Side-chain replacements in a minibinder for an Actinomycetota nucleotidyl transferase domain

The surface this binder covers runs across several beta strands and onto the helices and loops beside them, mixing nonpolar side chains with charged ones, mostly acidic. It belongs to a polymerase nucleotidyl transferase domain-containing protein from Actinomycetota, and the binder is a helical miniprotein of 88 residues.

Target sequence: MSFDHIDHAKLREICLRYGVAGLAVFGSVARNEDTPSSDIDLIYELSPGVELGWEIEDLAHELAEFFGRPVDLVSKRALHPLLREDVLTESKPVYAA

Starting binder: MTERERRKIQRFARQLFRIALRLAKDPKASERSRRVARYIALDGRDVLVEWVKTVFKDEGVEVAKSDIREVAEEVWREGREEAEKELN

Predicted starting complex, target first:
Amino acid sequence: MSFDHIDHAKLREICLRYGVAGLAVFGSVARNEDTPSSDIDLIYELSPGVELGWEIEDLAHELAEFFGRPVDLVSKRALHPLLREDVLTESKPVYAA
Amino acid sequence: MTERERRKIQRFARQLFRIALRLAKDPKASERSRRVARYIALDGRDVLVEWVKTVFKDEGVEVAKSDIREVAEEVWREGREEAEKELN
Repeated sequence: MSFDHIDHAKLREICLRYGVAGLAVFGSVARNEDTPSSDIDLIYELSPGVELGWEIEDLAHELAEFFGRPVDLVSKRALHPLLREDVLTESKPVYAA
Repeated sequence: MTERERRKIQRFARQLFRIALRLAKDPKASERSRRVARYIALDGRDVLVEWVKTVFKDEGVEVAKSDIREVAEEVWREGREEAEKELN
């Protein structure tokens, strides 16, 4: 999947509304091994002091509409410590505040 | 436990299991990470359960820990069947 044609201004608008400081893809999409039916795996990082709670479902829905595919969100802070370095090394940023 | 809560636990548990299974098979991952990921997928039911609990705590989503365990264990058992075929 290529990110060359995304509307960065719209992505920034979505991220600012939810207090997202950063987004990165990982998994099959980041390795360019996805199929058209694959979910997009996203790591998100929130601005200091922000919590999403149940709003994470709304964020996932808005990002799915934006990318045209379902998304799965994982908090950067919640990555398992023993796996975090490898997951982050594989990831590719798509938004930074 | 509500159906919305069950589906959220399932979603997180499935995503975390997929991460473990993918890393267990990834030749680019460190040997330590592959070994840990293999353990999580084949024998680490309680590690997955605690991982899901950590995700819920970080997100600020209040769900009973017993409900998280129940659903995450079910997801783990389902995923383990696939992991056995792919890793052994």

All structures and binding effects here are computed predictions, not measurements. Each design is built on the baseline, meaning the best binder so far, and compared with it.

Replacing Gln15 with Lys, in the binder's first helix, is predicted to leave it about as sticky toward the target as before. The glutamine lies against target Asp72 and Val74 and hydrogen bonds to the Asp72 backbone. Lysine covers the same strand, adds Leu73 and bonds to that backbone instead, which looks like an even trade. Gln15 stays.

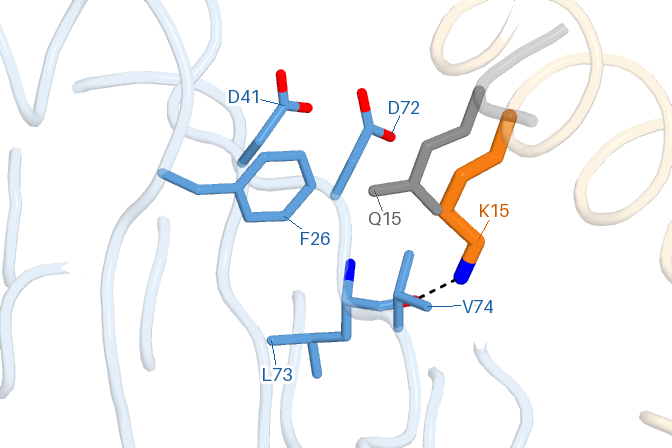
Gln15 to Lys, with the old side chain gray, the new one orange, and target residues including Asp72, Leu73 and Val74 blue. These views use one predicted model apiece and draw its polar contacts as dashes; the discussion ignores those that don't recur across predictions.

The Ile19 to Ser change, also in the first helix, is expected to hurt binding. Isoleucine rests against target Phe26, and a small polar serine would probably cover that ring poorly. The variant cannot be placed reliably on the target, so this explanation is tentative. The baseline keeps Ile19.

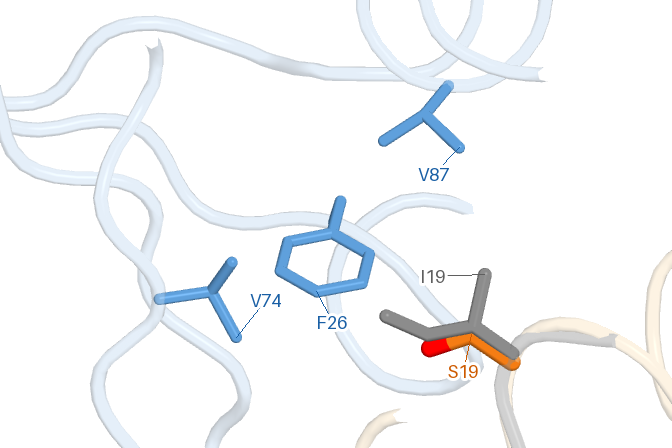
Ile19 to Ser, overlaid on the baseline pose, near target Phe26, Val74 and Val87.

Where Arg4 to Leu is made, near the binder's N-terminus, predicted affinity is preserved. Arginine touches target Trp54 and forms a salt bridge with Glu57, whereas leucine finds no lasting partner. Salt bridges from binder Lys8 to target Glu57 and from binder Arg18 to target Asp41 also go. Such pairs may be worth little when water competes for the charges. The replacement is not kept.

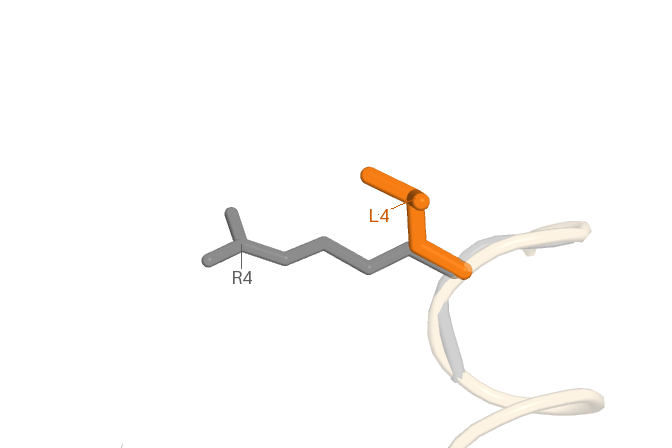
Arg4 to Leu, with the old binder overlaid on the new pose and no target residue near enough to draw.

Ala29 to Arg, in the loop after the first helix, renders the modelled binder no more or less sticky. Alanine only grazes target Asp86, while arginine forms salt bridges with Asp86 and Glu90. It also approaches the target's positive Arg31, and polar contacts elsewhere are reshuffled, so gains and costs may cancel. Ala29 stays.

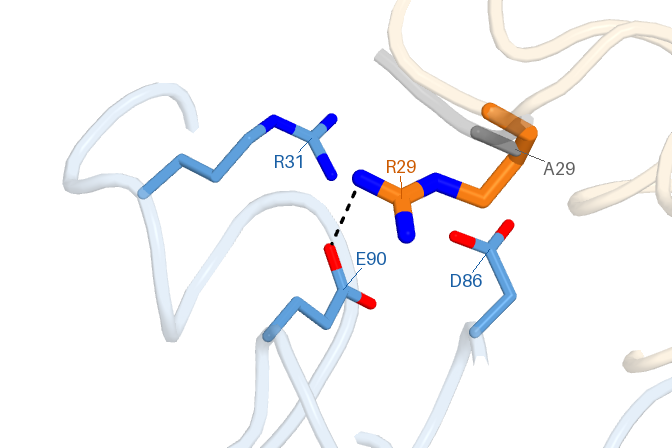
Ala29 to Arg near target Arg31, Asp86 and Glu90, with the old binder overlaid on the new pose.

Combining Gln15 to Lys with Asp58 to Glu is computed to be neutral for binding. Lys15 again bonds to the backbone of target Leu73. In the binder's third helix, the longer Glu58 retains the salt bridge to target Arg77 but loses aspartate's packing there and its hydrogen bond to Ser75. Neither replacement is carried forward.

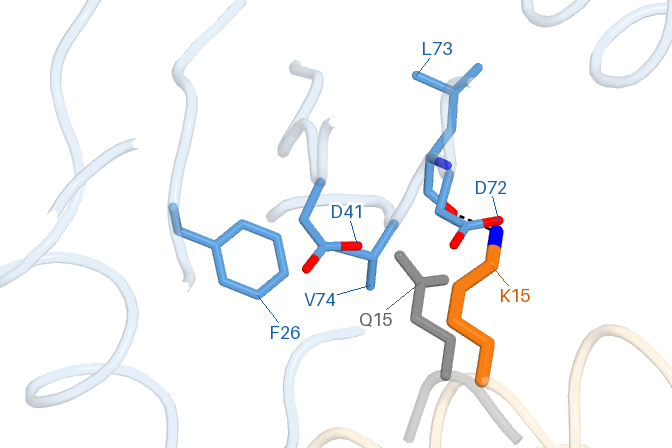
Gln15 to Lys in the paired design, beside target Asp72, Leu73 and Val74.

With Lys28 to Glu and Val36 to Ser, expected affinity holds level. The loop replacement removes a positive charge near target Arg31 without forming a stable new contact. In the second helix, serine still reaches target Leu82 but loses valine's contact with Leu83. Less repulsion might offset less packing, or both may be minor. The baseline is unchanged.

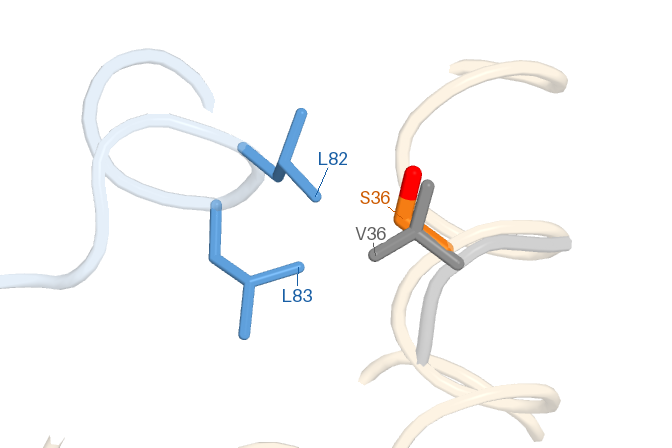
Val36 to Ser beside target Leu82 and Leu83.

Asp58 to Leu leaves the binder's predicted stickiness about the same. The salt bridge to target Arg77 and hydrogen bond to Ser75 give way to a backbone hydrogen bond with Arg77 and packing against Arg77 and Ala78. Contacts also shift along the binder's first helix. A negative charge seems optional here, but with no gain, Asp58 stays.

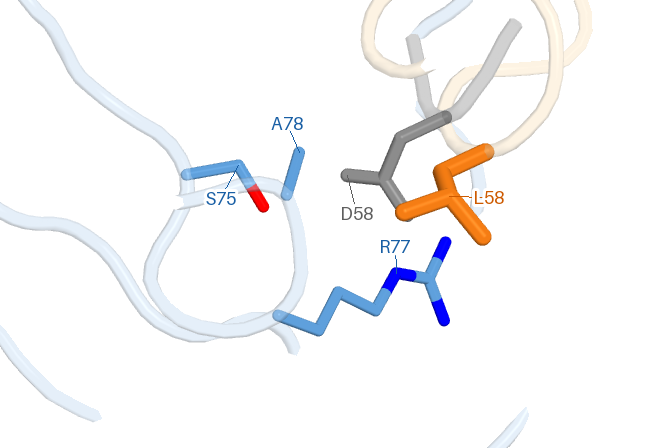
Asp58 to Leu beside target Ser75, Arg77 and Ala78.

The Gln15 to Phe change is predicted to help binding greatly. Glutamine's hydrogen bond is gone, but the ring spreads across neighbouring target strands, touching Asp41 and Leu42 as well as Asp72, Leu73 and Val74. Binder Leu16 also meets target Val74, and binder Arg22 meets target Phe26. A broad, rigid ring probably buries this sheet surface better than flexible glutamine or lysine can, since even acidic residues offer carbon atoms to pack against. This design becomes the baseline.

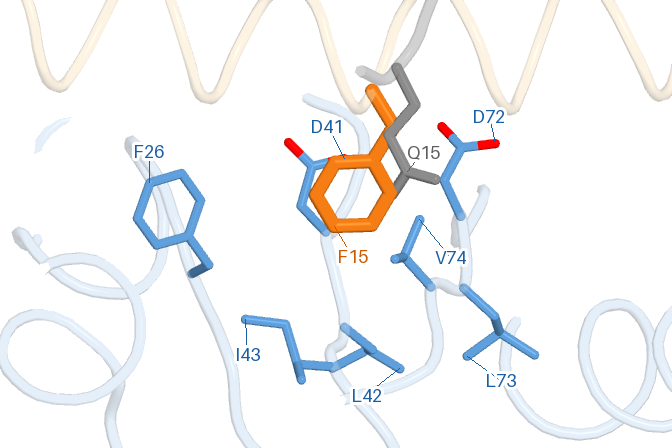
Gln15 to Phe among target Asp41, Leu42, Asp72, Leu73 and Val74.

Where Leu23 to Lys and Ala29 to Tyr are made together, modelled affinity falls sharply. Leu23, in the first helix, lies against target Leu83 and Asp86, while lysine sits against Leu83 and Val87. Tyrosine contacts target Asp86 more fully than alanine and hydrogen bonds to Glu90, but packing is lost at binder Phe15, Leu16 and Arg22. Placing a charge on a nonpolar patch is a plausible cause, although neither replacement is tested alone. Both are dropped.

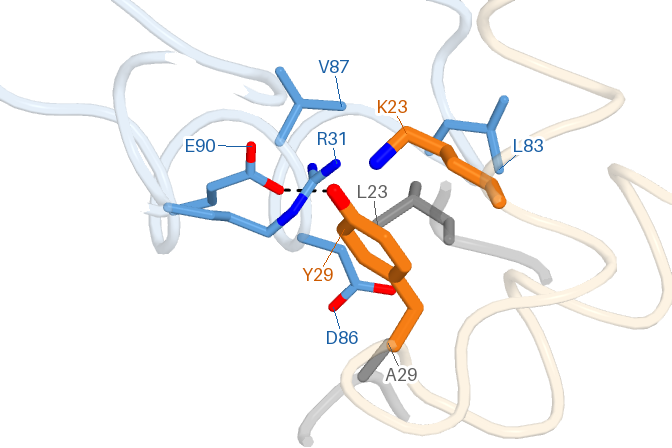
Leu23 to Lys and Ala29 to Tyr near target Leu83, Asp86, Val87 and Glu90.

Ser30 to Thr makes the binder neither more nor less sticky in the prediction. This loop serine already hydrogen bonds to target Asp86. Threonine keeps that bond and adds one through the backbone, so either small hydroxyl side chain appears to serve. Ser30 stays.

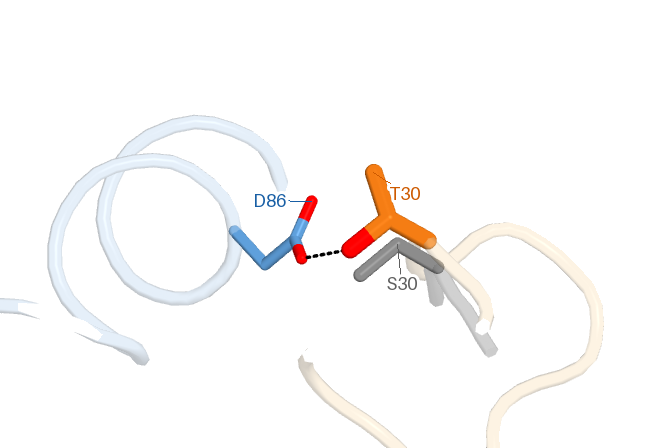
Ser30 to Thr beside target Asp86.

The Lys8 to Leu change, in the first helix, helps predicted binding. Lysine leans on target Trp54 and pairs with Glu57. Leucine gives up the salt bridge and keeps the tryptophan contact, while binder Phe12 now reaches target Ile56. A compact nonpolar side chain probably suits this patch because it sheds water more cheaply than a charged one. Leu8 joins Phe15 in the baseline.

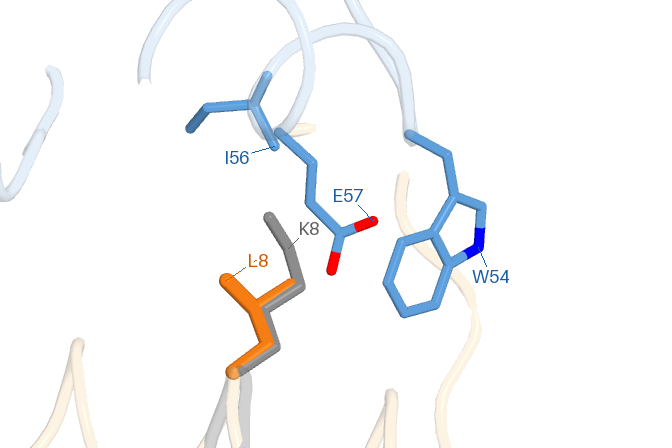
Lys8 to Leu beside target Trp54, Ile56 and Glu57.

With Leu8 to Phe and Ser33 to Asn, computed affinity drops steeply. Phe8 extends from target Trp54 to Ile56 and Glu57. Asn33, in the second helix, retains serine's hydrogen bonds to target Asp86 and the Leu82 backbone but no longer packs against Asp86. Nearby, binder Ser30 loses its bond to Asp86 and binder Val36 leaves target Leu83, while binder Phe12 shifts from target Ile56 to Val74. The larger asparagine may disturb a snug site, but either replacement could be responsible. Neither is kept.

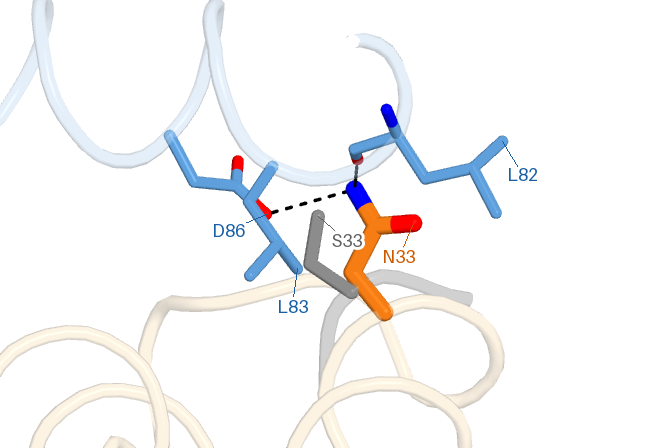
Ser33 to Asn beside target Leu82, Leu83 and Asp86.

Asp26 to Ser together with Glu59 to Ala is expected to render the binder stickier. In the loop, aspartate sits close to the like charge of target Glu90, whereas serine hydrogen bonds to it. In the third helix, alanine gives up glutamate's contacts with target Tyr44 and Ile56 but retains the backbone hydrogen bond to Gly53. Removing negative charge opposite an acidic target may explain the gain, though the credit cannot be divided. Both replacements enter the baseline.

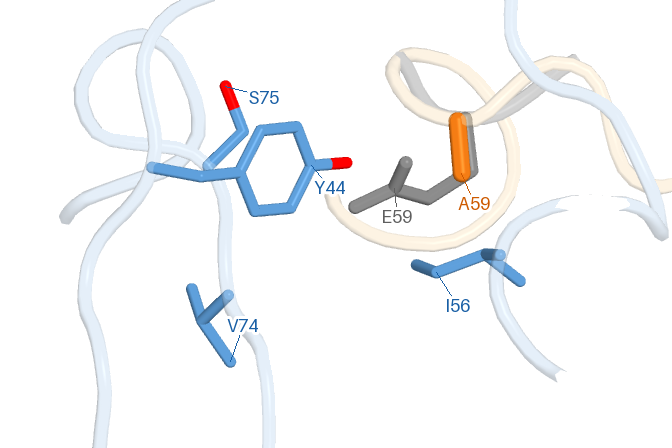
Glu59 to Ala near target Tyr44, Ile56, Val74 and Ser75.

The Leu8 to Trp change is neutral for modelled binding. Leucine touches only target Trp54, while tryptophan also reaches Ala60 and Glu57 and hydrogen bonds to the latter. Binder Arg11 loses its packing against target Asp72. Covering Trp54 with a nonpolar group may already supply most of what this position offers, and Leu8 stays.

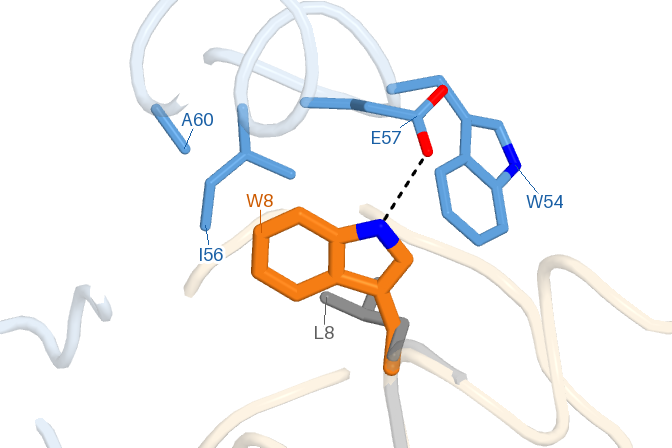
Leu8 to Trp beside target Trp54, Ile56, Glu57 and Ala60.

Where Ala37 to Phe is made, in the second helix, predicted affinity is essentially unchanged. Alanine hardly reaches target Leu83, while the ring settles against Leu83 and Val87. However, binder Leu23 and Val36 both lose touch with Leu83, which suggests that the ring largely displaces existing packing. The baseline keeps Ala37.

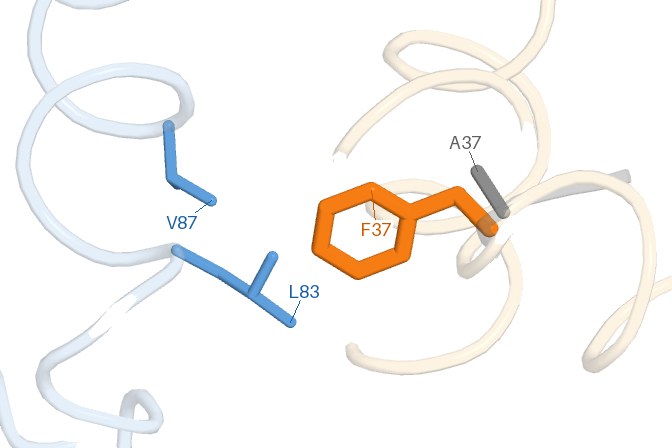
Ala37 to Phe beside target Leu83 and Val87.

Val36 to Leu with Val55 to Tyr is predicted to make the binder less sticky. Leu36 touches target Leu82 and Leu83 just as valine does. In the third helix, Tyr55 extends beyond target Ala78 to Val74 and Ser75, while binder Thr54 and Arg11 lose their packing against Ala78 and Asp72, respectively. The added bulk may alter how the helices sit, but the contacts do not single out a cause. Both valines stay.

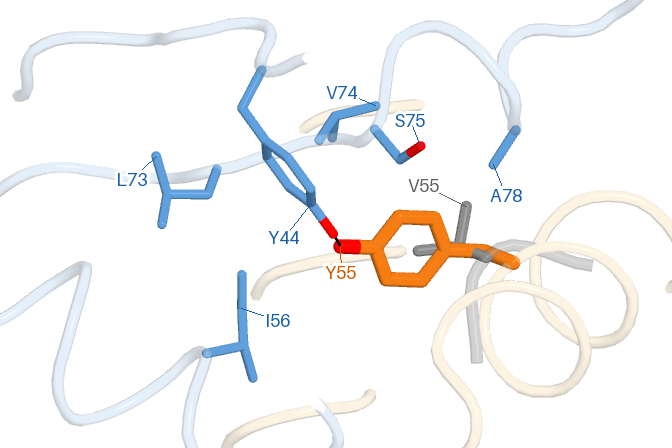
Val55 to Tyr near target Tyr44, Val74, Ser75 and Ala78.

The Ser26 to Tyr change is expected to be neutral for binding. Both side chains hydrogen bond to target Glu90, and the ring adds packing against it with no evident benefit. An uncharged hydrogen bond donor may be enough here. Ser26 stays.

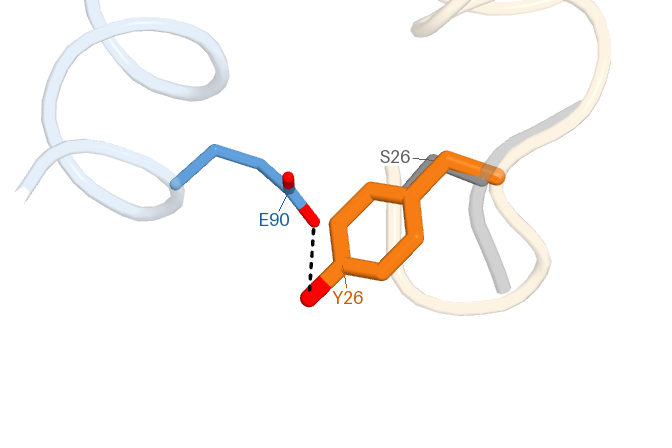
Ser26 to Tyr beside target Glu90.

Where Phe15 to Asn is made, computed affinity declines. Of the strand surface that the ring covers, asparagine touches only target Asp72, and binder Arg11 and Leu16 lose packing too. This fits the idea that the site rewards a broad nonpolar face, and Phe15 is retained.

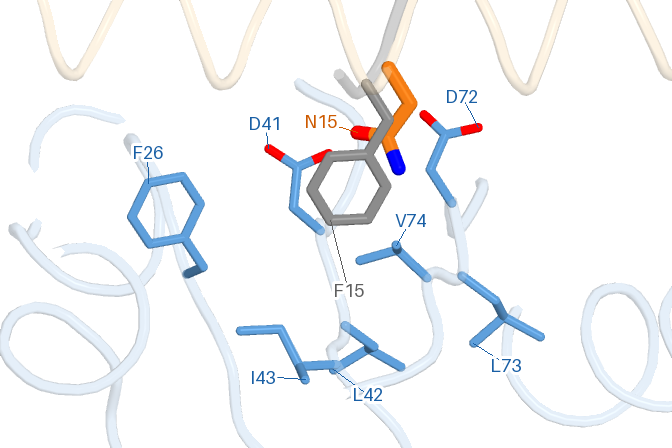
Phe15 to Asn among target Asp41, Leu42, Asp72, Leu73 and Val74.

The best design overall carries Lys8 to Leu, Gln15 to Phe, Asp26 to Ser and Glu59 to Ala. It is predicted to bind far better than the starting binder, and its interface is modelled with confidence.

Final binder: MTERERRLIQRFARFLFRIALRLAKSPKASERSRRVARYIALDGRDVLVEWVKTVFKDAGVEVAKSDIREVAEEVWREGREEAEKELN

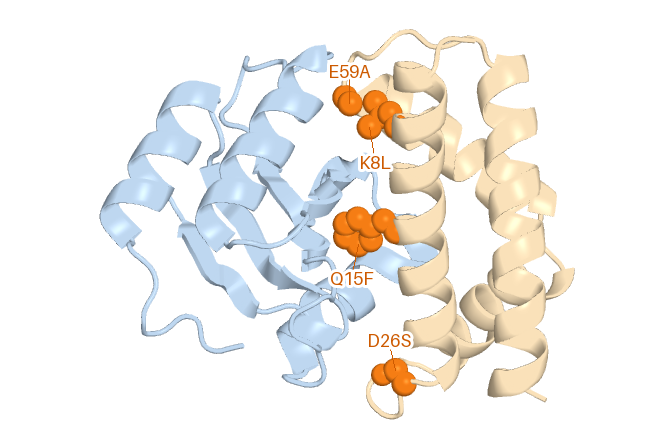
The whole final complex, with the target pale blue, the binder pale orange and side chains that differ from the start as orange spheres.

For this target, the predictions chiefly favor nonpolar coverage from the binder's first helix. That means phenylalanine at position 15 over the target strands around Leu42 and Val74, leucine or tryptophan at 8 against target Trp54, and, less certainly, isoleucine at 19 against target Phe26. Binder Leu23, Val36 and Trp51 cover the patch around target Leu83, although Trp51 is never varied.

Around that core, the favored design meets target Asp86 and Glu90 with uncharged hydroxyl groups at binder positions 26, 30 and 33. It also has alanine at 59, where the backbone supplies the hydrogen bond, though Ser26 and Ala59 show their benefit only as a pair. Salt bridges from binder positions 4, 29 and 58 appear optional.

The predictions argue against small polar side chains at binder positions 15 and 19. They also disfavor Lys23 with Tyr29, Phe8 with Asn33, and Leu36 with Tyr55, each judged only in combination. They favor a larger side chain mainly where it covers new target surface while its neighbours keep their own packing.